Mutating a nanobody against a Streptomyces carrier domain

The surface this nanobody covers is mostly helical, with an adjoining acidic loop, and belongs to a carrier domain-containing protein from Streptomyces. All structures and binding outcomes here come from computer prediction, and none has been measured.

Target sequence: MTPPQSLDDDAGDIMATQLAQAWHMTFGTPPDESSNFYEAGGQSIDAARMASAAAQSLPQVEDLDAHLMTSLLNEERWADVVRSGREFIAQSPRDPDLGTAG

Starting nanobody: QVQLQESGGGLVQAGGSLRLSCAGSGRTFSIAFMAWFRQAPGKEREFVSSIASRTGSTVYRDSVKGRFTIARDNAANAVYLQMNSLKPEDTAVYYCAAWDRATLSFYWGQGTQVTVSS

The two are predicted to dock like this:
Amino acid sequence: MTPPQSLDDDAGDIMATQLAQAWHMTFGTPPDESSNFYEAGGQSIDAARMASAAAQSLPQVEDLDAHLMTSLLNEERWADVVRSGREFIAQSPRDPDLGTAG
Amino acid sequence: QVQLQESGGGLVQAGGSLRLSCAGSGRTFSIAFMAWFRQAPGKEREFVSSIASRTGSTVYRDSVKGRFTIARDNAANAVYLQMNSLKPEDTAVYYCAAWDRATLSFYWGQGTQVTVSS
Repeated sequence: MTPPQSLDDDAGDIMATQLAQAWHMTFGTPPDESSNFYEAGGQSIDAARMASAAAQSLPQVEDLDAHLMTSLLNEERWADVVRSGREFIAQSPRDPDLGTAG
Repeated sequence: QVQLQESGGGLVQAGGSLRLSCAGSGRTFSIAFMAWFRQAPGKEREFVSSIASRTGSTVYRDSVKGRFTIARDNAANAVYLQMNSLKPEDTAVYYCAAWDRATLSFYWGQGTQVTVSS
């Protein structure tokens, strides 16, 4: 039996994995901690596509695509993009039913 | 089709403040975020700040954190950038942008000049 894990940790791991796969598909090489989006040749459309691909695996995290896209455009290093995404997920509402004001 | 109209640019002394406005019209249901970019002469356009359409979550370029505040007024369909403690290095044309999730395109305003004199 697998021990329980935080839902935030699982979602963060999924986000990081999917974003790294999108990076690899876009630029032809996996990212490392110091990879810079612009130095790899990225443009706004690449950031949008990569962010959308990663966010599709986590539809319950509202605005994750917007956050990841702006992080790719704003952060100097891959490690900072990933850290920012994990922090966003940890701060975000998880359950769509929790969004009901009731 | 999103149309953006910017205002509020001008000339200001270092240490002063300006407030930029960006009014949006057209289809806004698929806009993921609105943002401000800026471009100084001879430089690449750079990200300044963004605000997510649904949650209102904000991101700031490090060099403007604590000085600039992005805000949204949903009733006016508008985004604002309050710029305090302005420095000559903030001199640029400031562009409002909207990322449309449905068309996978940025829509851009015309730009507004901000000039900060020392």

Residues are numbered sequentially along each chain, not by an antibody numbering scheme. The helical part of the site includes target Ser44, Ala48 and the stretch from Asp65 to Asn74, while the loop carries Glu62 and Asp63. The binder meets it with its framework and its three variable loops, CDR1, CDR2 and CDR3. Each trial mutates the incumbent, the best design so far, and is judged against it.

1. Q: Is the Phe106Tyr variant predicted to strengthen or weaken binding to the target? A: Predicted to weaken it. In CDR3, Phe106 rests against target Ser44 and Met69. The tyrosine variant has no reliable pose, so its contacts are unknown. The added hydroxyl may be hard to accommodate there.

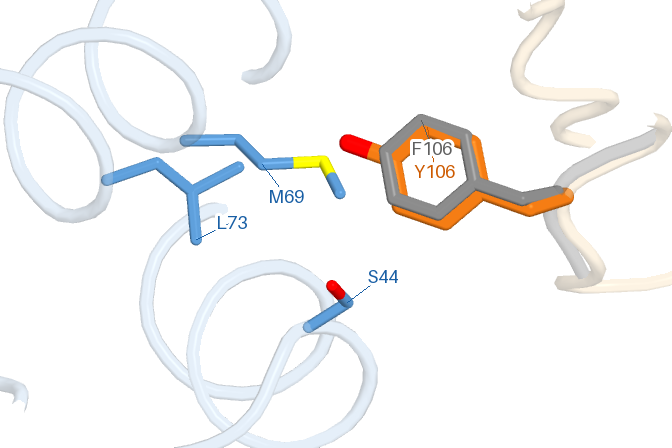
Phe106Tyr, overlaid on the earlier design's pose near target Ser44, Met69 and Leu73, with the old side chain gray, the new one orange and target residues blue. Only one of the repeated predictions is pictured each time, with dashes for its possible hydrogen bonds; a bond that most other predictions lack is treated as absent in the text.

2. Q: In what direction, if any, would Arg101Tyr move predicted binding? A: Downward. Arg101 in CDR3 forms a salt bridge with target Asp65, which a neutral tyrosine cannot do. The lost charge pairing is a plausible cause, though the variant cannot be placed on the target with confidence.

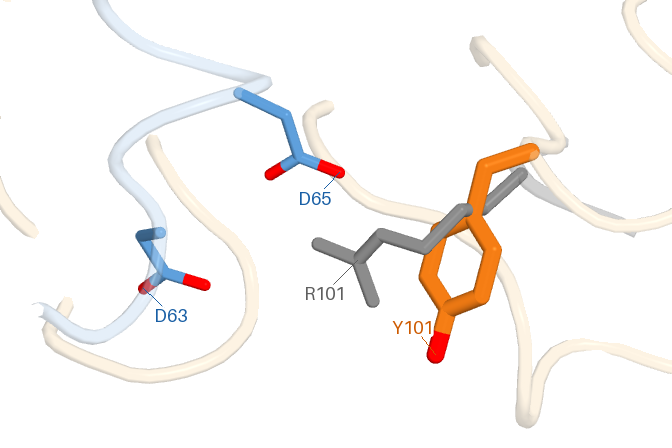
Arg101Tyr, overlaid on the earlier design's pose near target Asp63 and Asp65.

3. Q: Do Arg54Gly and Val59Tyr together compromise predicted recognition of the target? A: No, it improves greatly, and both CDR2 mutations enter the incumbent. Position 54 trades packing and a salt bridge with target Glu62 for a backbone hydrogen bond to Asp63. Where Val59 only grazes target Thr70 and Asn74, Tyr59 lies against His67 and Thr70 and hydrogen-bonds to His67. Binder Phe37, Thr55 and Tyr60 also gain contacts, the last a backbone hydrogen bond to target Asn74. This trial alone cannot divide the credit.

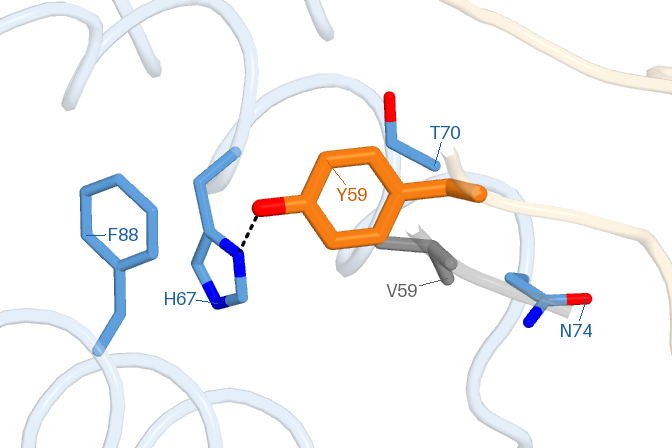
Val59Tyr with target His67, Thr70, Asn74 and Phe88.

4. Q: Is Phe106Leu predicted to strengthen or weaken binding? A: Predicted to weaken it. In the new incumbent, Phe106 covers target Ser44, Ile45 and Ala48, whereas leucine reaches only Ile45. Hydrophobic character alone seems insufficient without the breadth of the ring.

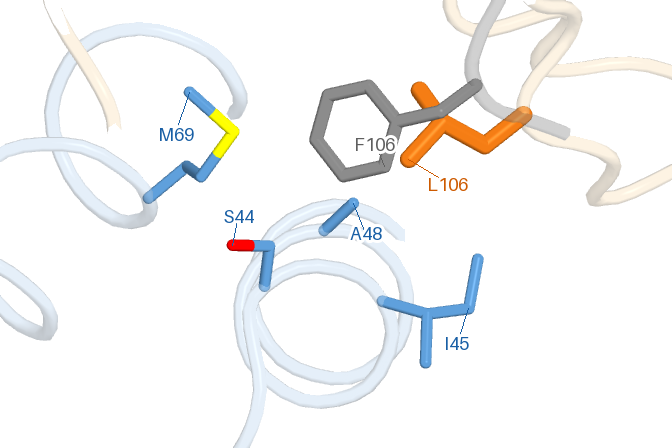
Phe106Leu with target Ser44, Ile45, Ala48 and Met69.

5. Q: Which way, if any, would Ser50Leu move predicted binding? A: Upward, and Leu50 is carried forward. Ser50 in CDR2 hydrogen-bonds to target Thr70, while leucine merely brushes Ala66, Met69 and Thr70. Such light contacts do not explain the gain, although a nonpolar side chain may suit these largely nonpolar neighbours.

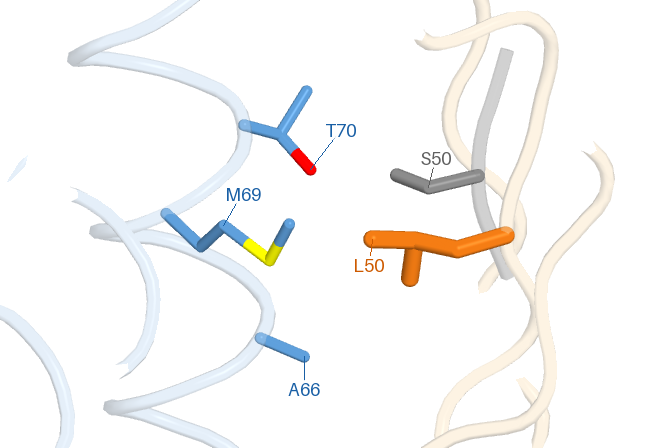
Ser50Leu with target Ala66, Met69 and Thr70.

6. Q: Does Trp99Val compromise predicted recognition? A: Yes, severely. Trp99 in CDR3 lies against target Ala48 and Arg49 and hydrogen-bonds to target Ser52. Valine scarcely reaches that serine, and a new contact there from binder Leu104 does not compensate. A small branched side chain apparently replaces neither the indole's broad face nor its hydrogen-bond donor.

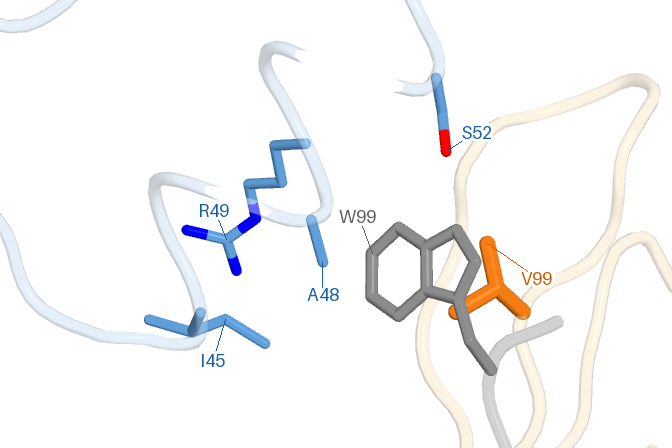
Trp99Val with target Ile45, Ala48, Arg49 and Ser52.

7. Q: Are Tyr59Glu and Trp99Ser together predicted to strengthen or weaken binding? A: Predicted to weaken it greatly. Glu59 keeps target Thr70 but loses His67. Ser99 still hydrogen-bonds to target Ser52 but leaves Ala48 and Arg49. Binder Phe33 and Leu104 gain contacts, while Tyr60 loses its backbone bond to target Asn74. Removing aromatic surface at both positions probably matters, but their shares cannot be separated.

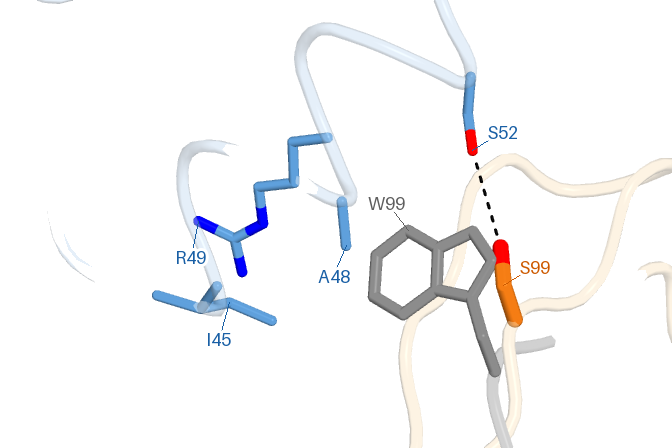
Trp99Ser with target Ile45, Ala48, Arg49 and Ser52.

8. Q: In what direction, if any, would Thr55Arg move predicted binding? A: Upward, so Arg55 joins the incumbent. Thr55 in CDR2 sits against target Glu62 and Asp63, bonding to Asp63 through both backbone and side chain. Arginine retains the backbone bond and the Glu62 packing, hydrogen-bonds to the Glu62 backbone and extends to target Pro93. Its length and positive charge plausibly suit this acidic loop.

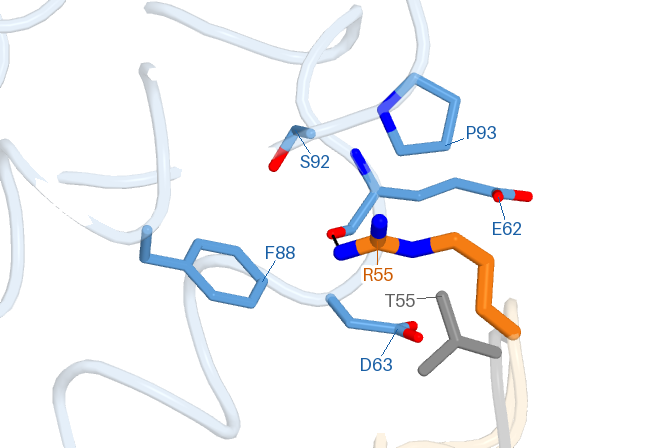
Thr55Arg with target Glu62, Asp63, Phe88, Ser92 and Pro93.

9. Q: Does Tyr59Val compromise predicted recognition? A: Yes, severely. Tyr59 here spans target Ala66, His67 and Thr70, but valine retains only Thr70, and binder Phe106 loses touch with target Ile45. This reversal isolates position 59 and suggests that the tyrosine contributes substantially to the gain in trial 3.

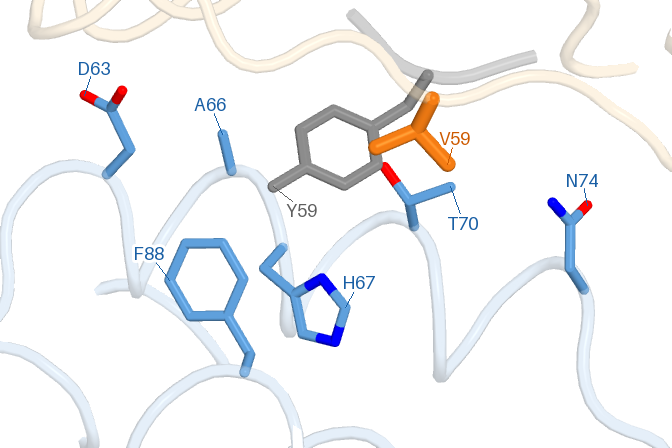
Tyr59Val with target Ala66, His67, Thr70 and Asn74.

10. Q: Is Gly56Arg predicted to strengthen or weaken binding? A: Neither; predicted binding stays about the same, and the incumbent stands. Glycine and arginine alike only skim target Asp63 from this CDR2 position. A positive charge near an acidic loop seems to add little unless it actually engages a partner.

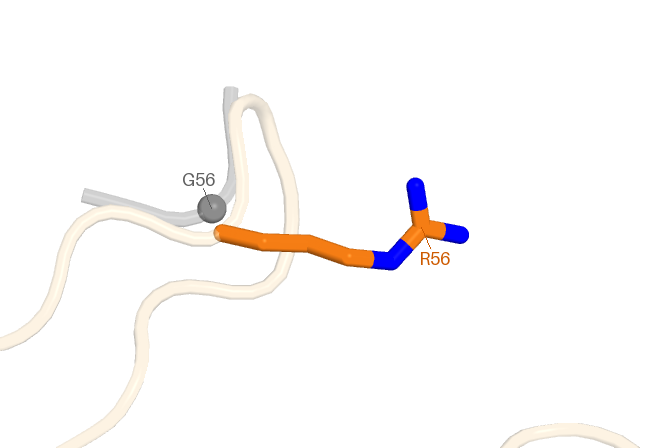
Gly56Arg, with no target residue close enough to be drawn.

11. Q: Which way, if any, would Trp99Asp move predicted binding? A: Sharply downward. Trp99 covers target Ile45, Ala48 and Arg49 and bonds to target Ser52, while aspartate makes no lasting contact, even with the oppositely charged Arg49. Binder Leu50 gains target Met69, but Tyr60 loses its bond to Asn74. The patch appears to need a broad surface more than a complementary charge.

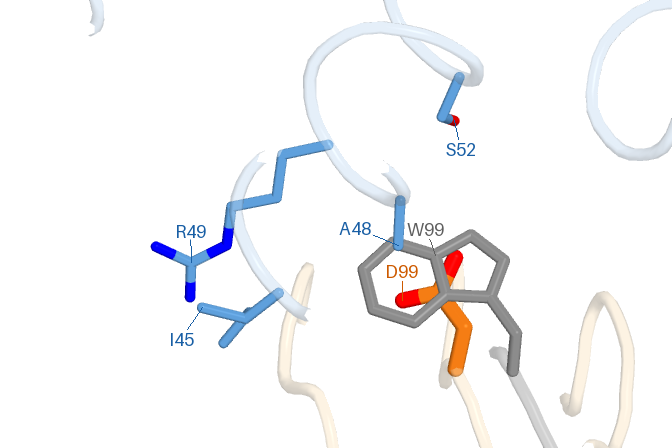
Trp99Asp with target Ile45, Ala48, Arg49 and Ser52.

12. Q: Does Phe33Leu compromise predicted recognition? A: Yes. Phe33 in CDR1 rests on target Ala66 and Met69, and leucine keeps only Ala66. A new contact between binder Arg55 and target Phe88 does not make up the difference. Methionine packs well against aromatic rings, which may be what leucine lacks.

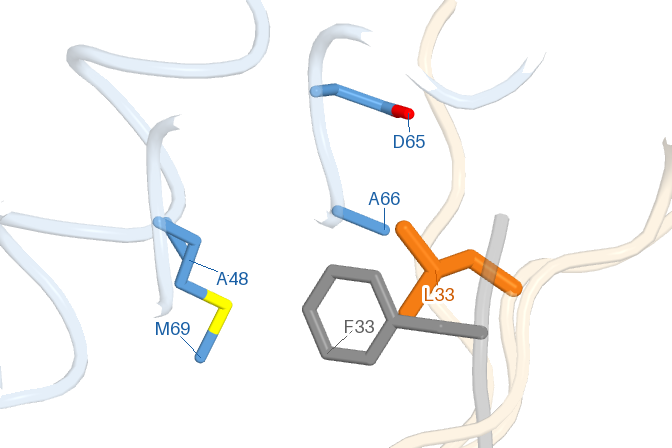
Phe33Leu with target Ala48, Asp65, Ala66 and Met69.

13. Q: Is Phe106Val predicted to strengthen or weaken binding? A: Predicted to weaken it greatly. Phenylalanine touches target Ile45 and Ala48, valine only Ile45, and binder Leu104 loses a backbone hydrogen bond to target Arg49. Together with the leucine result, this suggests that smaller side chains underfill the site.

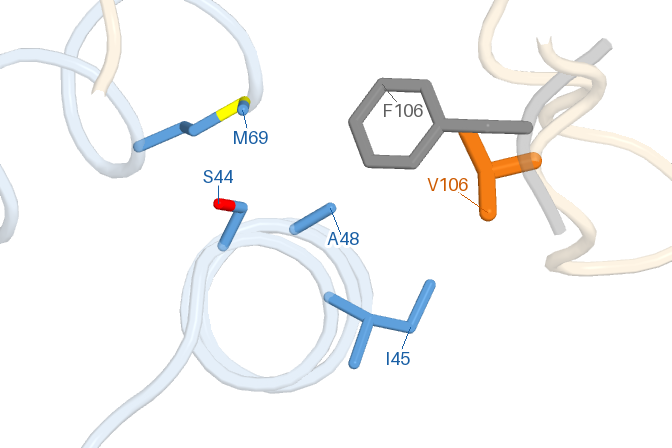
Phe106Val with target Ser44, Ile45, Ala48 and Met69.

14. Q: In what direction, if any, would Leu50Ser move predicted binding? A: Downward. Serine regains its hydrogen bond to target Thr70 in place of leucine's faint contacts with Ala66, Met69 and Thr70, while binder Leu104 loses its backbone bond to target Arg49. The result agrees with trial 5: adding a hydrogen bond does not necessarily improve a design.

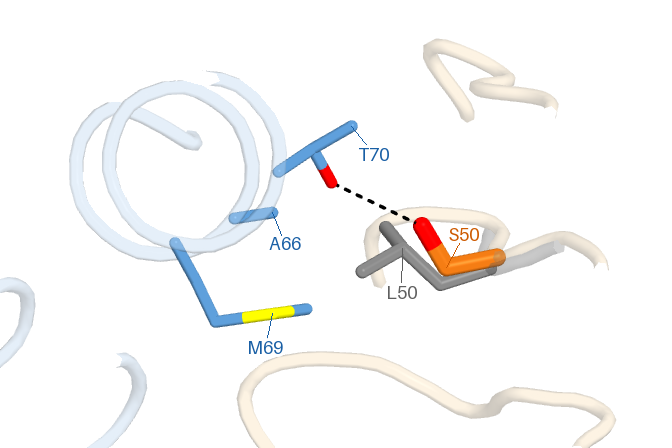
Leu50Ser with target Ala66, Met69 and Thr70.

15. Q: Do Phe33Leu and Trp99Tyr together compromise predicted recognition? A: Yes, severely. Leu33 again loses target Met69. Tyr99 touches and hydrogen-bonds to target Ser52 but gives up Ile45, Ala48 and Arg49. Binder Arg55 stops packing against target Glu62 and Leu104 loses its bond to Arg49, although binder Glu44 picks up target Gln43. Phe33Leu alone costs less in trial 12, so tyrosine probably adds to the loss despite being aromatic.

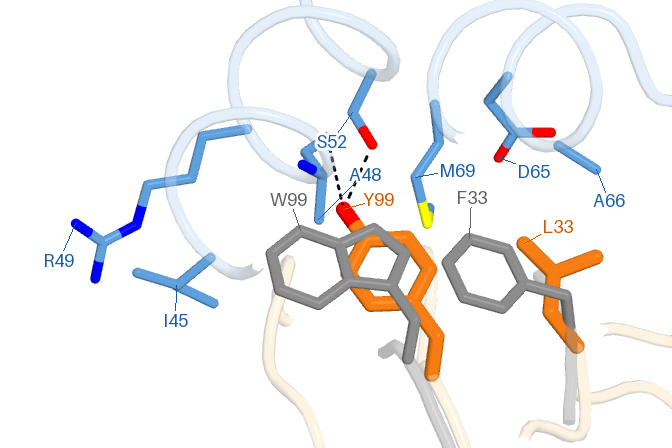
Trp99Tyr and Phe33Leu with target Ile45, Ala48, Arg49, Ser52, Ala66 and Met69.

16. Q: Is Gly56Ala predicted to strengthen or weaken binding? A: Neither; predicted binding is about level, and Gly56 stays. Alanine, like glycine, makes only glancing contact with target Asp63. With both a small and a large replacement tolerated, the position seems to lie at the margin of the interface.

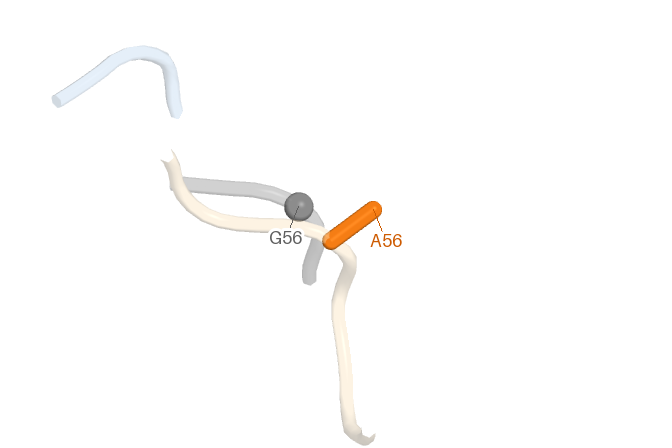
Gly56Ala, with no target residue near enough to be shown.

17. Q: Which way, if any, would Ala52Phe move predicted binding? A: Sharply downward. Binder Ala52 in CDR2 sits against target Asp63, and the phenylalanine variant yields no trustworthy pose. A bulky ring may crowd the spot where CDR2 approaches the acidic loop, but no contacts are available to confirm this.

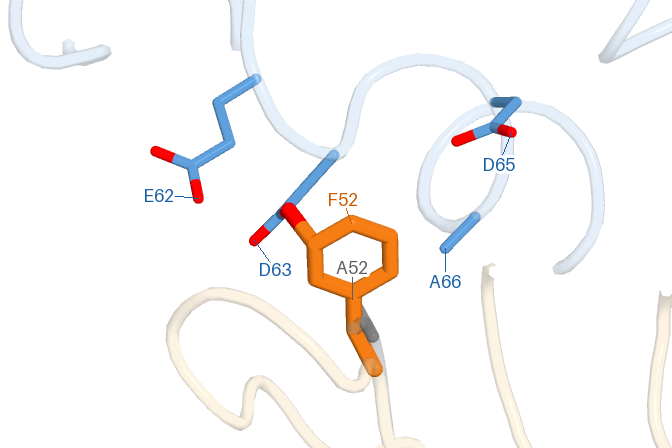
Ala52Phe with target Glu62, Asp63, Asp65 and Ala66.

18. Q: Does Phe33Trp compromise predicted recognition? A: No, it improves, and Trp33 enters the incumbent. Both rings lie on target Ala66 and Met69, so the changes in contacts are elsewhere. Binder Phe37, Phe47 and Trp99 gain packing against target Leu73, Asn74 and Ser52, respectively. Binder Tyr59 loses Ala66, Trp99 loses Ile45, and Leu104 loses its bond to Arg49. These trades give no clear explanation, though the larger ring may cover the same patch more fully.

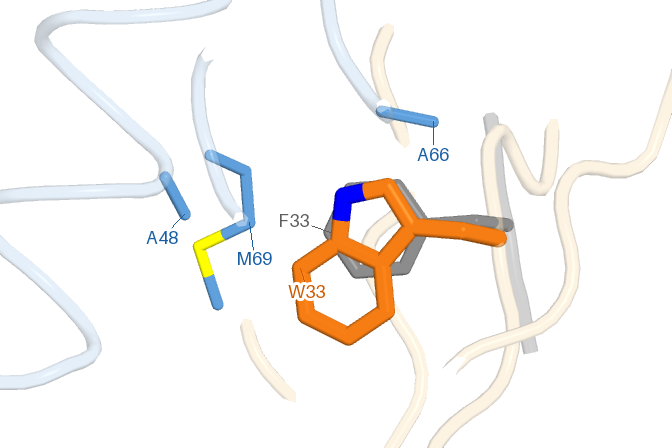
Phe33Trp with target Ala48, Ala66 and Met69.

19. Q: Is Tyr59His predicted to strengthen or weaken binding? A: Predicted to weaken it. Histidine preserves the packing against target His67 and Thr70 but not the hydrogen bond to His67. Binder Gly56 and Ser57 gain bonds to target Asp63 and Leu50 gains Ala66, while Arg55 loses a salt bridge with Glu62. The shorter ring may lack the reach that tyrosine's hydroxyl provides.

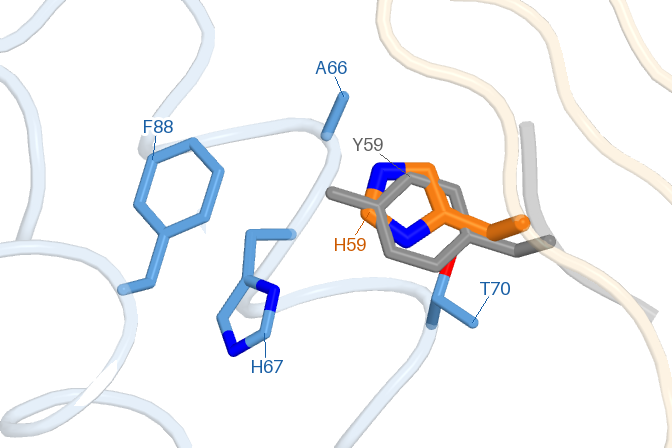
Tyr59His with target Ala66, His67, Thr70 and Phe88.

The best design overall is the incumbent from trial 18, carrying Phe33Trp, Ser50Leu, Arg54Gly, Thr55Arg and Val59Tyr. It is predicted to bind far better than the starting nanobody, and its interface is modelled with confidence.

Final sequence: QVQLQESGGGLVQAGGSLRLSCAGSGRTFSIAWMAWFRQAPGKEREFVSLIASGRGSTYYRDSVKGRFTIARDNAANAVYLQMNSLKPEDTAVYYCAAWDRATLSFYWGQGTQVTVSS

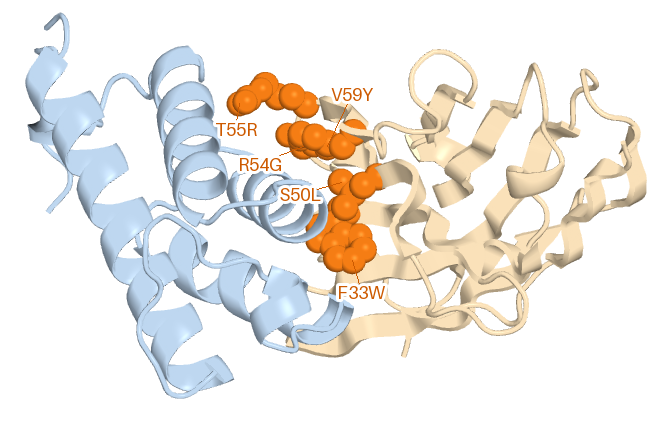
The final complex, with the target pale blue, the binder pale orange and the side chains that differ from the start as orange spheres.

Against this target's helices, the predictions favor broad aromatic side chains, each matched to its patch. Binder Trp99 covers target Ala48 and Arg49 and bonds to Ser52. Binder Phe106 covers target Ser44, Ile45 and Ala48, and binder Trp33 covers target Ala66 and Met69. Binder Tyr59 both packs against and hydrogen-bonds to target His67. Framework Phe37 and Phe47 add packing around target Leu73, though neither is tested. At binder position 50, leucine is preferred to serine despite its slight contact.

At the target's acidic residues, the predictions favor arginines that reach a partner: binder Arg55 pairs with target Glu62, and Arg101 with Asp65. Binder Ala52 sits close to target Asp63, which also takes backbone hydrogen bonds from Arg55 and Gly54, although the glycine's own contribution is never isolated. Binder position 56 appears indifferent to the replacements tried.

The predictions argue against shrinking the aromatics at binder positions 33, 59, 99 and 106, adding a hydroxyl to Phe106, putting a bulky ring at 52, or trading the charge of Arg101 for a tyrosine.